Sequence edits in a minibinder against a DUF6933 domain

The target was a DUF6933 domain-containing protein from Paenibacillus.

Target sequence: MLVIRSTKNLLRDMKIDKTITTIDIADPFFSWHANLVFVNKRKHIVLINDLSRLSLTLAGIRSTQYKNLENIFKEQLKNYLISENINNSTINEYLNECNEAVYTTTNNRSVLGTLNDIVLIMQEVGKEFDNYYDLNRWNNDRVYKSIDLNNQREYLRPIDLFNKELEKRYIGLFDS

Starting binder sequence: MPESDDERRRREARRRAKRELFRRLRELNEAKARVFEALDREGADDDAHKRATKEFYREIKRIVKEYREEMRRIDR

All structures and all effects of sequence changes described here were computed predictions, not measurements.

The first candidate, F56Y, was predicted to perform better against the target than the starting design. On the binder's second helix, phenylalanine and tyrosine both packed against target D117. The added hydroxyl may have suited this charged neighbourhood, although no new contact explained the gain. The edit was carried forward.

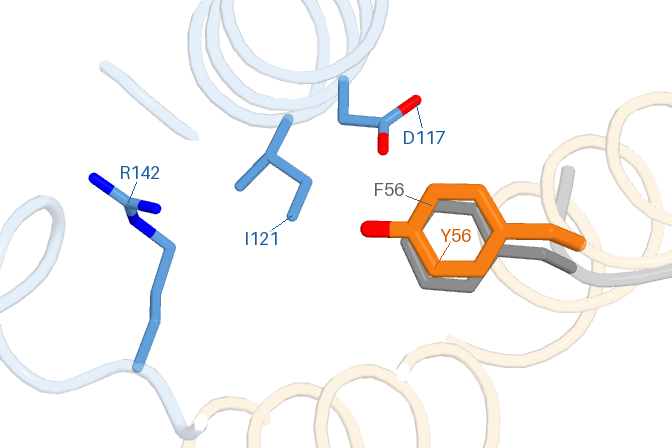
F56Y is shown with target D117, I121 and R142, with the old side chain gray, the new one orange and target residues blue. Throughout, dashed lines are the polar contacts of just the one model drawn; the text follows the consensus of the predictions, so the two can differ.

N29P greatly weakened predicted binding. N29, in the binder's first helix, had only grazed target I121, W138 and R142. Proline packed against R142, but binder I60 lost its contact with target I121. Proline cannot donate a backbone hydrogen bond, so it probably disturbed the helix.

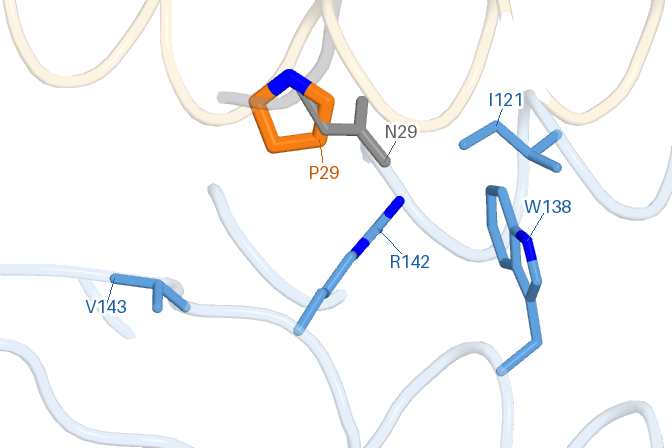
N29P is shown with target I121, W138, R142 and V143.

The F22L variant was expected to bind less strongly than the best design so far. From the first helix, the phenylalanine ring had reached target V125, E128, F129 and W138, whereas leucine retained only F129. The smaller side chain apparently left this largely hydrophobic patch underfilled.

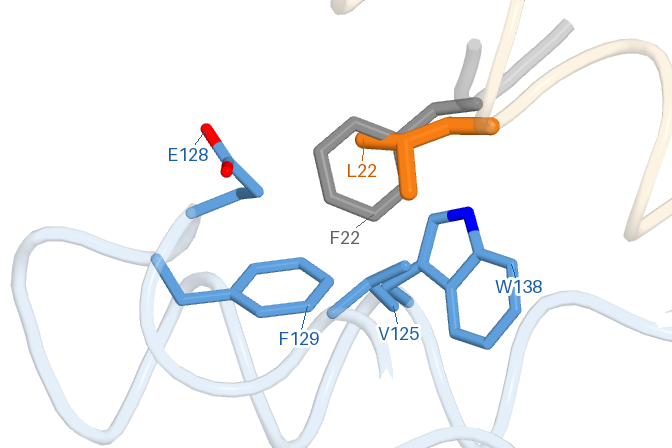
F22L is shown with target V125, E128, F129 and W138.

Once F22M+E37A+I60L was introduced, the modelled interaction weakened sharply. Methionine, like leucine before it, kept only target F129. E37A removed a first-helix hydrogen bond and packing against target Y155, while L60 on the second helix still met target L120 and I121. Binder D46 also lost a salt bridge to target R109. The decline could not be assigned to one edit.

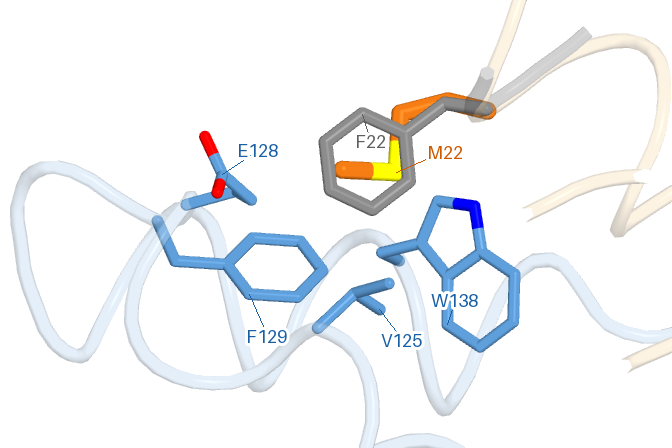
F22M is shown with target V125, E128, F129 and W138.

With K18R+D40R+Y57M, the binder was predicted to grip the target far worse. No reliable binding arrangement emerged, so the new contacts were unknown. On the first helix, K18 had engaged target E128 and D130, and D40 had paired with target K145. On the second, Y57 had hydrogen-bonded to target D117 and packed against it and L120. Charge reversal at position 40 and loss of the tyrosine were both plausible causes.

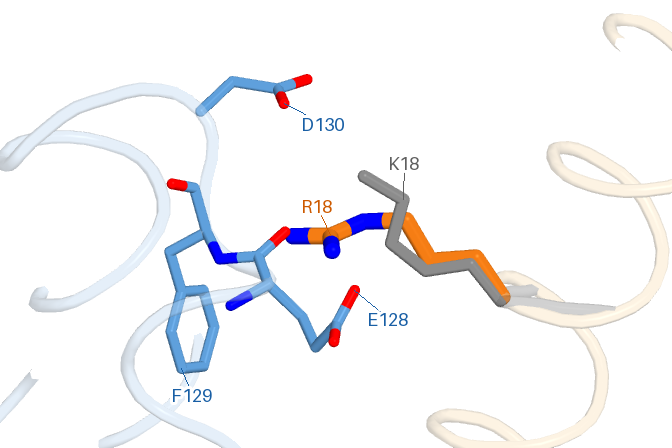
K18R, laid onto the earlier design's pose, is shown with target E128, F129 and D130.

The interaction computed for F22M+E37L+R41P lost much strength against the best design so far. M22 again reached only target F129, and L37 lay against target Y155 without the glutamate's hydrogen bond. Position 41 remained marginal to the interface, though proline may have strained the first helix. The binder shifted, and its K32 and D46 lost their salt bridges to target D117 and R109.

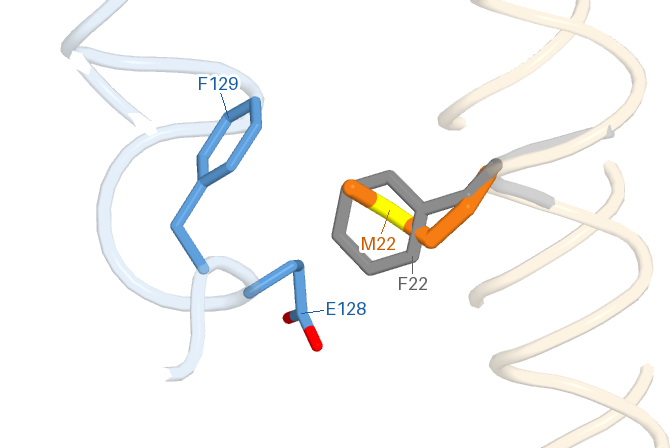
F22M is shown with target E128 and F129, with the old binder laid onto the new pose.

Against the target, R41Y+Y56A+Y57M was predicted to perform far worse than the best design so far. Neither Y41 nor A56 made a lasting contact. M57 packed against target N116 and L120 but lacked the tyrosine's hydrogen bond to D117. Removing two adjacent rings thus left target D117 without either partner, a likely cost, although the edits were not separated.

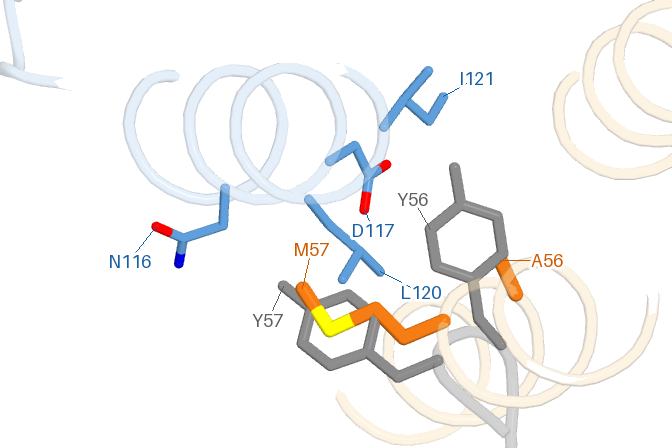
Y57M and Y56A are shown with target N116, D117, L120 and I121.

K18R alone left predicted binding about unchanged, and it was not retained. Arginine reproduced the lysine's packing on target E128, its hydrogen bond to that residue's backbone and its salt bridge to target D130. Either long, positive side chain seemed to suit this acidic site, which pointed to D40R or Y57M in the earlier triple edit.

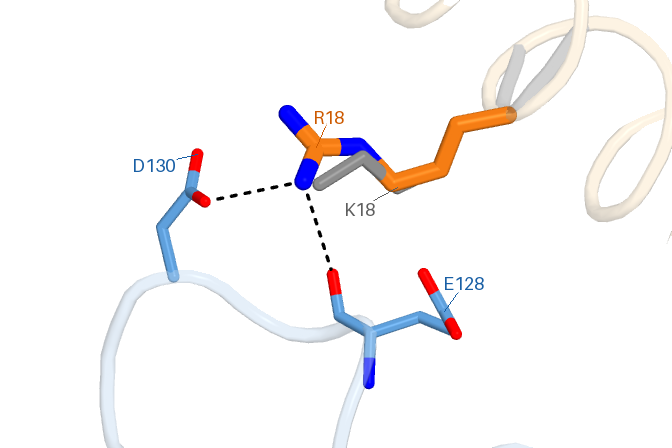
K18R is shown with target E128 and D130.

The L21D variant was expected to bind far less strongly than the best design so far. L21, on the first helix, had rested against target V125, and with aspartate the binder could not be placed reliably. A short, negative side chain was probably ill suited to a hydrophobic contact near target E128.

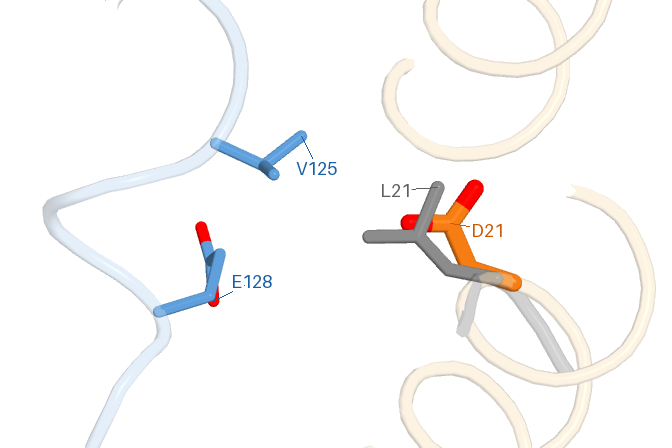
L21D, laid onto the earlier design's pose, is shown with target V125 and E128.

Once A33N was introduced, the modelled interaction weakened. The first-helix alanine had scarcely reached target V143, whereas asparagine packed against it and hydrogen-bonded to its backbone and to target D141. However, the binder shifted, separating its L21, F22 and K32 from target V125, W138 and D117, respectively. The new contacts apparently did not repay these losses.

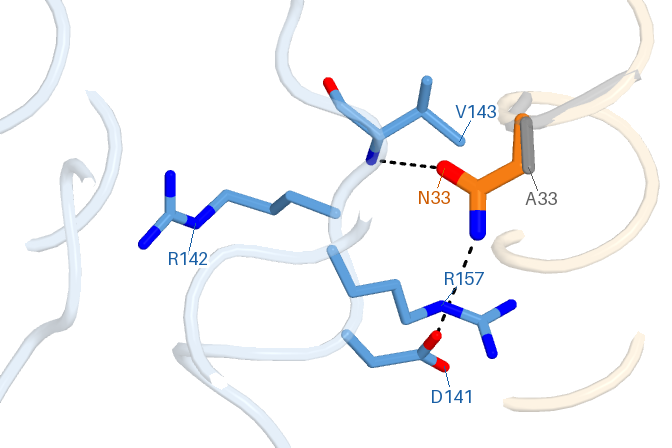
A33N is shown with target D141, R142, V143 and R157, with the old binder laid onto the new pose.

With L21V+F22L+D40A, the predicted grip was far worse. V21 hardly reached target V125, L22 kept only target F129, and A40 exchanged the salt bridge to target K145 for packing on Y155. The binder moved, gaining contacts with target W138 but losing others with D117 and R109. F22L had been unfavourable alone, and shortening its neighbour may have compounded the loss.

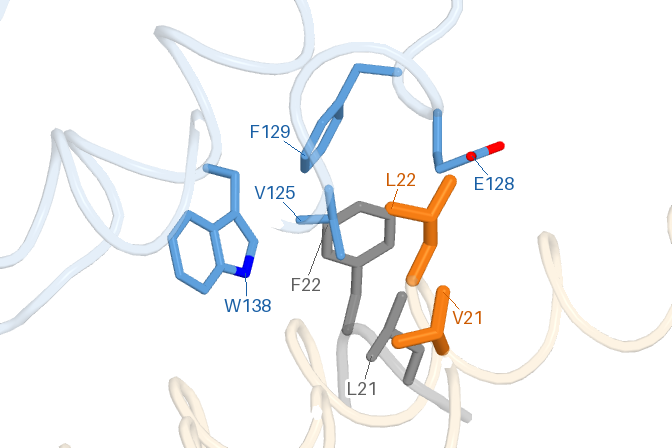
F22L and L21V are shown with target V125, E128, F129 and W138.

The interaction computed for R26Y gained strength over the best design so far. The first-helix arginine had packed against target W138 and D141, forming a salt bridge and a backbone hydrogen bond with the latter. Tyrosine only brushed these residues and their neighbours. Elsewhere, binder L25, E30 and A33 gained packing against target I121, Y155 and K145, respectively, so the benefit may have been indirect. R26Y was carried forward alongside F56Y.

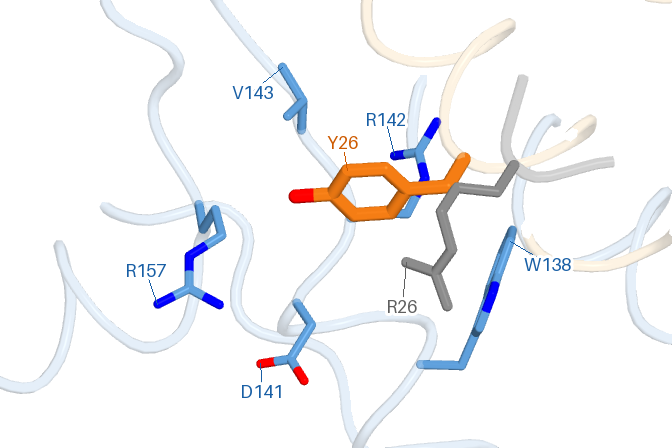
R26Y is shown with target W138, D141, R142, V143 and R157.

Against the target, L21I+E30W+K32I was predicted to perform far worse than the best design so far, and it yielded no dependable pose. These first-helix edits altered the residue resting on target V125, put a bulky ring where E30 had met target V143 and Y155, and removed the charge that paired with target D117. Their separate effects remained unknown.

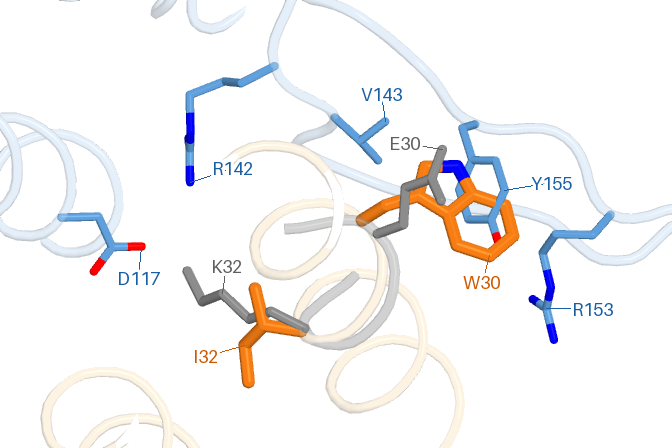
E30W and K32I, laid onto the earlier design's pose, are shown with target D117, R142, V143, R153 and Y155.

I60L alone greatly weakened predicted binding. Both isomers packed against target L120 and I121, so the local contacts did not explain the decline. Binder Y26 gained a contact with target R142, but L25 and E30 lost theirs with target I121 and Y155. Isoleucine's branching close to the backbone may have mattered for seating the helices, and this edit may also have contributed to the outcome of F22M+E37A+I60L.

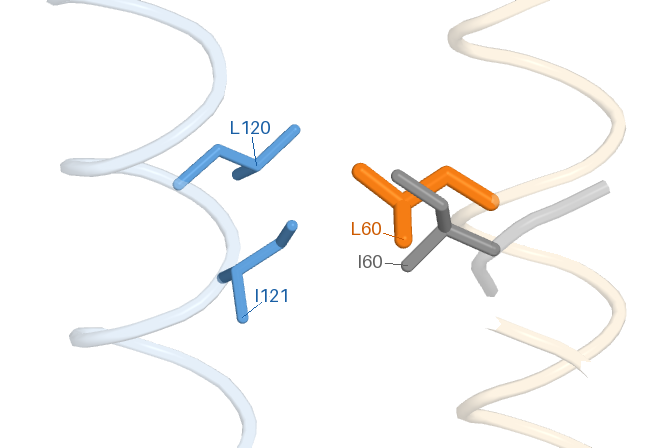
I60L is shown with target L120 and I121.

The E30R+T53D+V64E variant was expected to bind more strongly than the best design so far. R30 gave up packing on target V143 and Y155 for a salt bridge and a backbone hydrogen bond with D141, the partner that R26 had once held. On the second helix, T53 had made no lasting contact, and D53 lay near the like-charged target D117. V64 had packed against target E124 and V125. E64 packed against V125 and E128 and paired with target K127, despite sharing the charge of E128.

The binder also shifted. Its L25 gained contacts with target F129 and W138, while its F22 left W138 and its K32 left D117. The new salt bridges may have outweighed these losses and the repulsions, but no single edit could be credited. All three were carried forward.

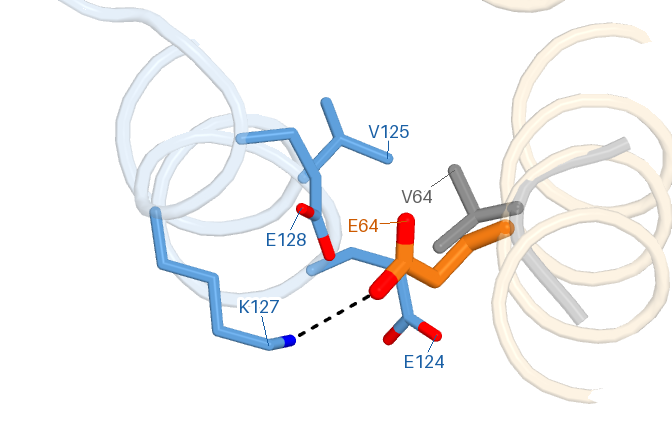
V64E is shown with target E124, V125, K127 and E128, with the old binder laid onto the new pose.

Once D40R was introduced, the modelled interaction weakened severely, and no trustworthy arrangement was found. In the shifted pose, D40 had formed a salt bridge with target R153 and both hydrogen-bonded to and packed against Y155. Arginine would probably be repelled here. This agreed with the earlier combinations in which D40, then paired with target K145, had been replaced.

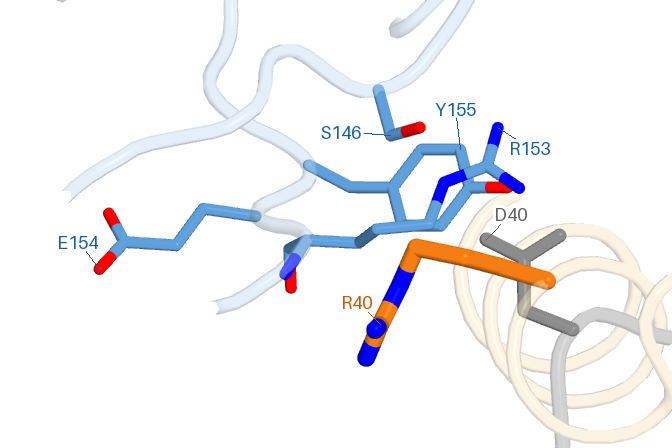
D40R, laid onto the earlier design's pose, is shown with target S146, R153, E154 and Y155.

With Y57S, the binder was predicted to grip the target far worse. The tyrosine had covered target L120 and I121, whereas serine only grazed L120. The binder moved, recovering some older contacts, but its L25 and Y26 lost interactions with target W138. A small polar residue evidently could not replace the ring on this hydrophobic surface.

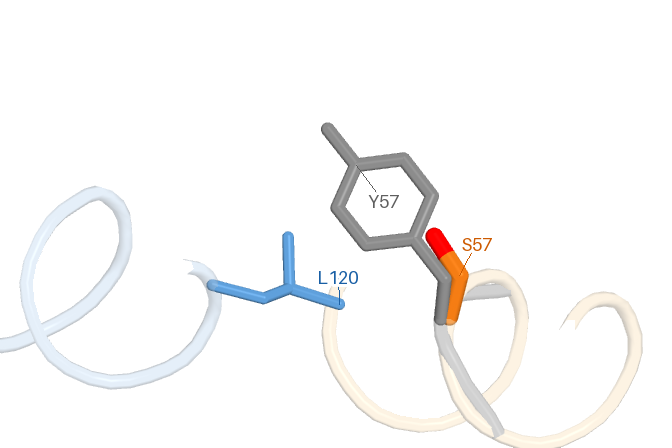
Y57S is shown with target L120, with the old binder laid onto the new pose.

The interaction computed for I60Q lost much strength against the best design so far. I60 had by then settled against target E124, V125 and W138, and glutamine gave no credible pose. A polar amide probably fitted poorly there, and the result with leucine suggested that shape mattered as well as hydrophobicity.

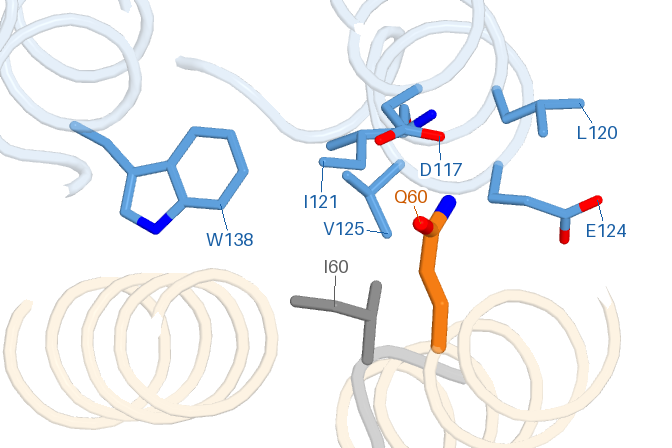
I60Q is shown with target D117, L120, I121, E124, V125 and W138.

The best design overall carried R26Y+E30R+T53D+F56Y+V64E. It was predicted to bind far more strongly than the starting design, and its interface was modelled with confidence.

Final binder sequence: MPESDDERRRREARRRAKRELFRRLYELNRAKARVFEALDREGADDDAHKRADKEYYREIKRIEKEYREEMRRIDR

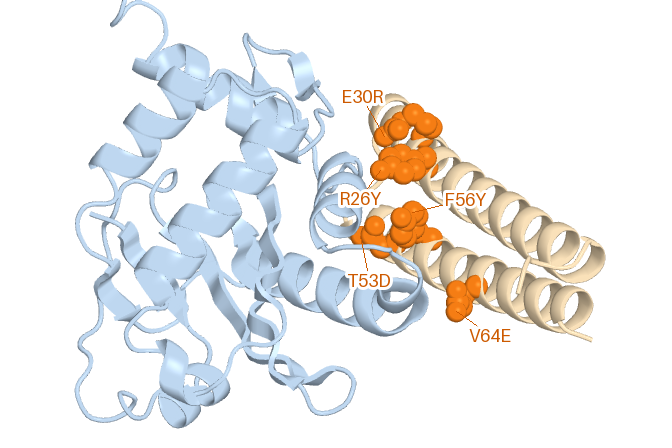
The final complex is shown with the target pale blue, the binder pale orange and the side chains that differ from the start as orange spheres.

The predictions favoured a binder that covered the target's hydrophobic surface at L120, I121, V125, F129 and W138 with closely fitting side chains. On the binder, this meant isoleucine at 60, tyrosine at 57, phenylalanine at 22 and leucine at 21, with L25 also contributing contacts. Tyrosine was preferred at binder positions 26 and 56, where it ultimately met target W138 and D141, and I121 and R142, respectively.

Around this centre, the predictions favoured complementary charges: lysine or arginine at binder position 18 for target D130, and aspartate at 40 for target R153 and Y155. Binder R30 and E64 paired with target D141 and K127, although they were supported only as a group with D53. The changes to avoid were proline in the first helix, smaller or polar residues at the hydrophobic contacts, a positive charge at 40, asparagine at 33, and even the conservative exchange of I60 for leucine.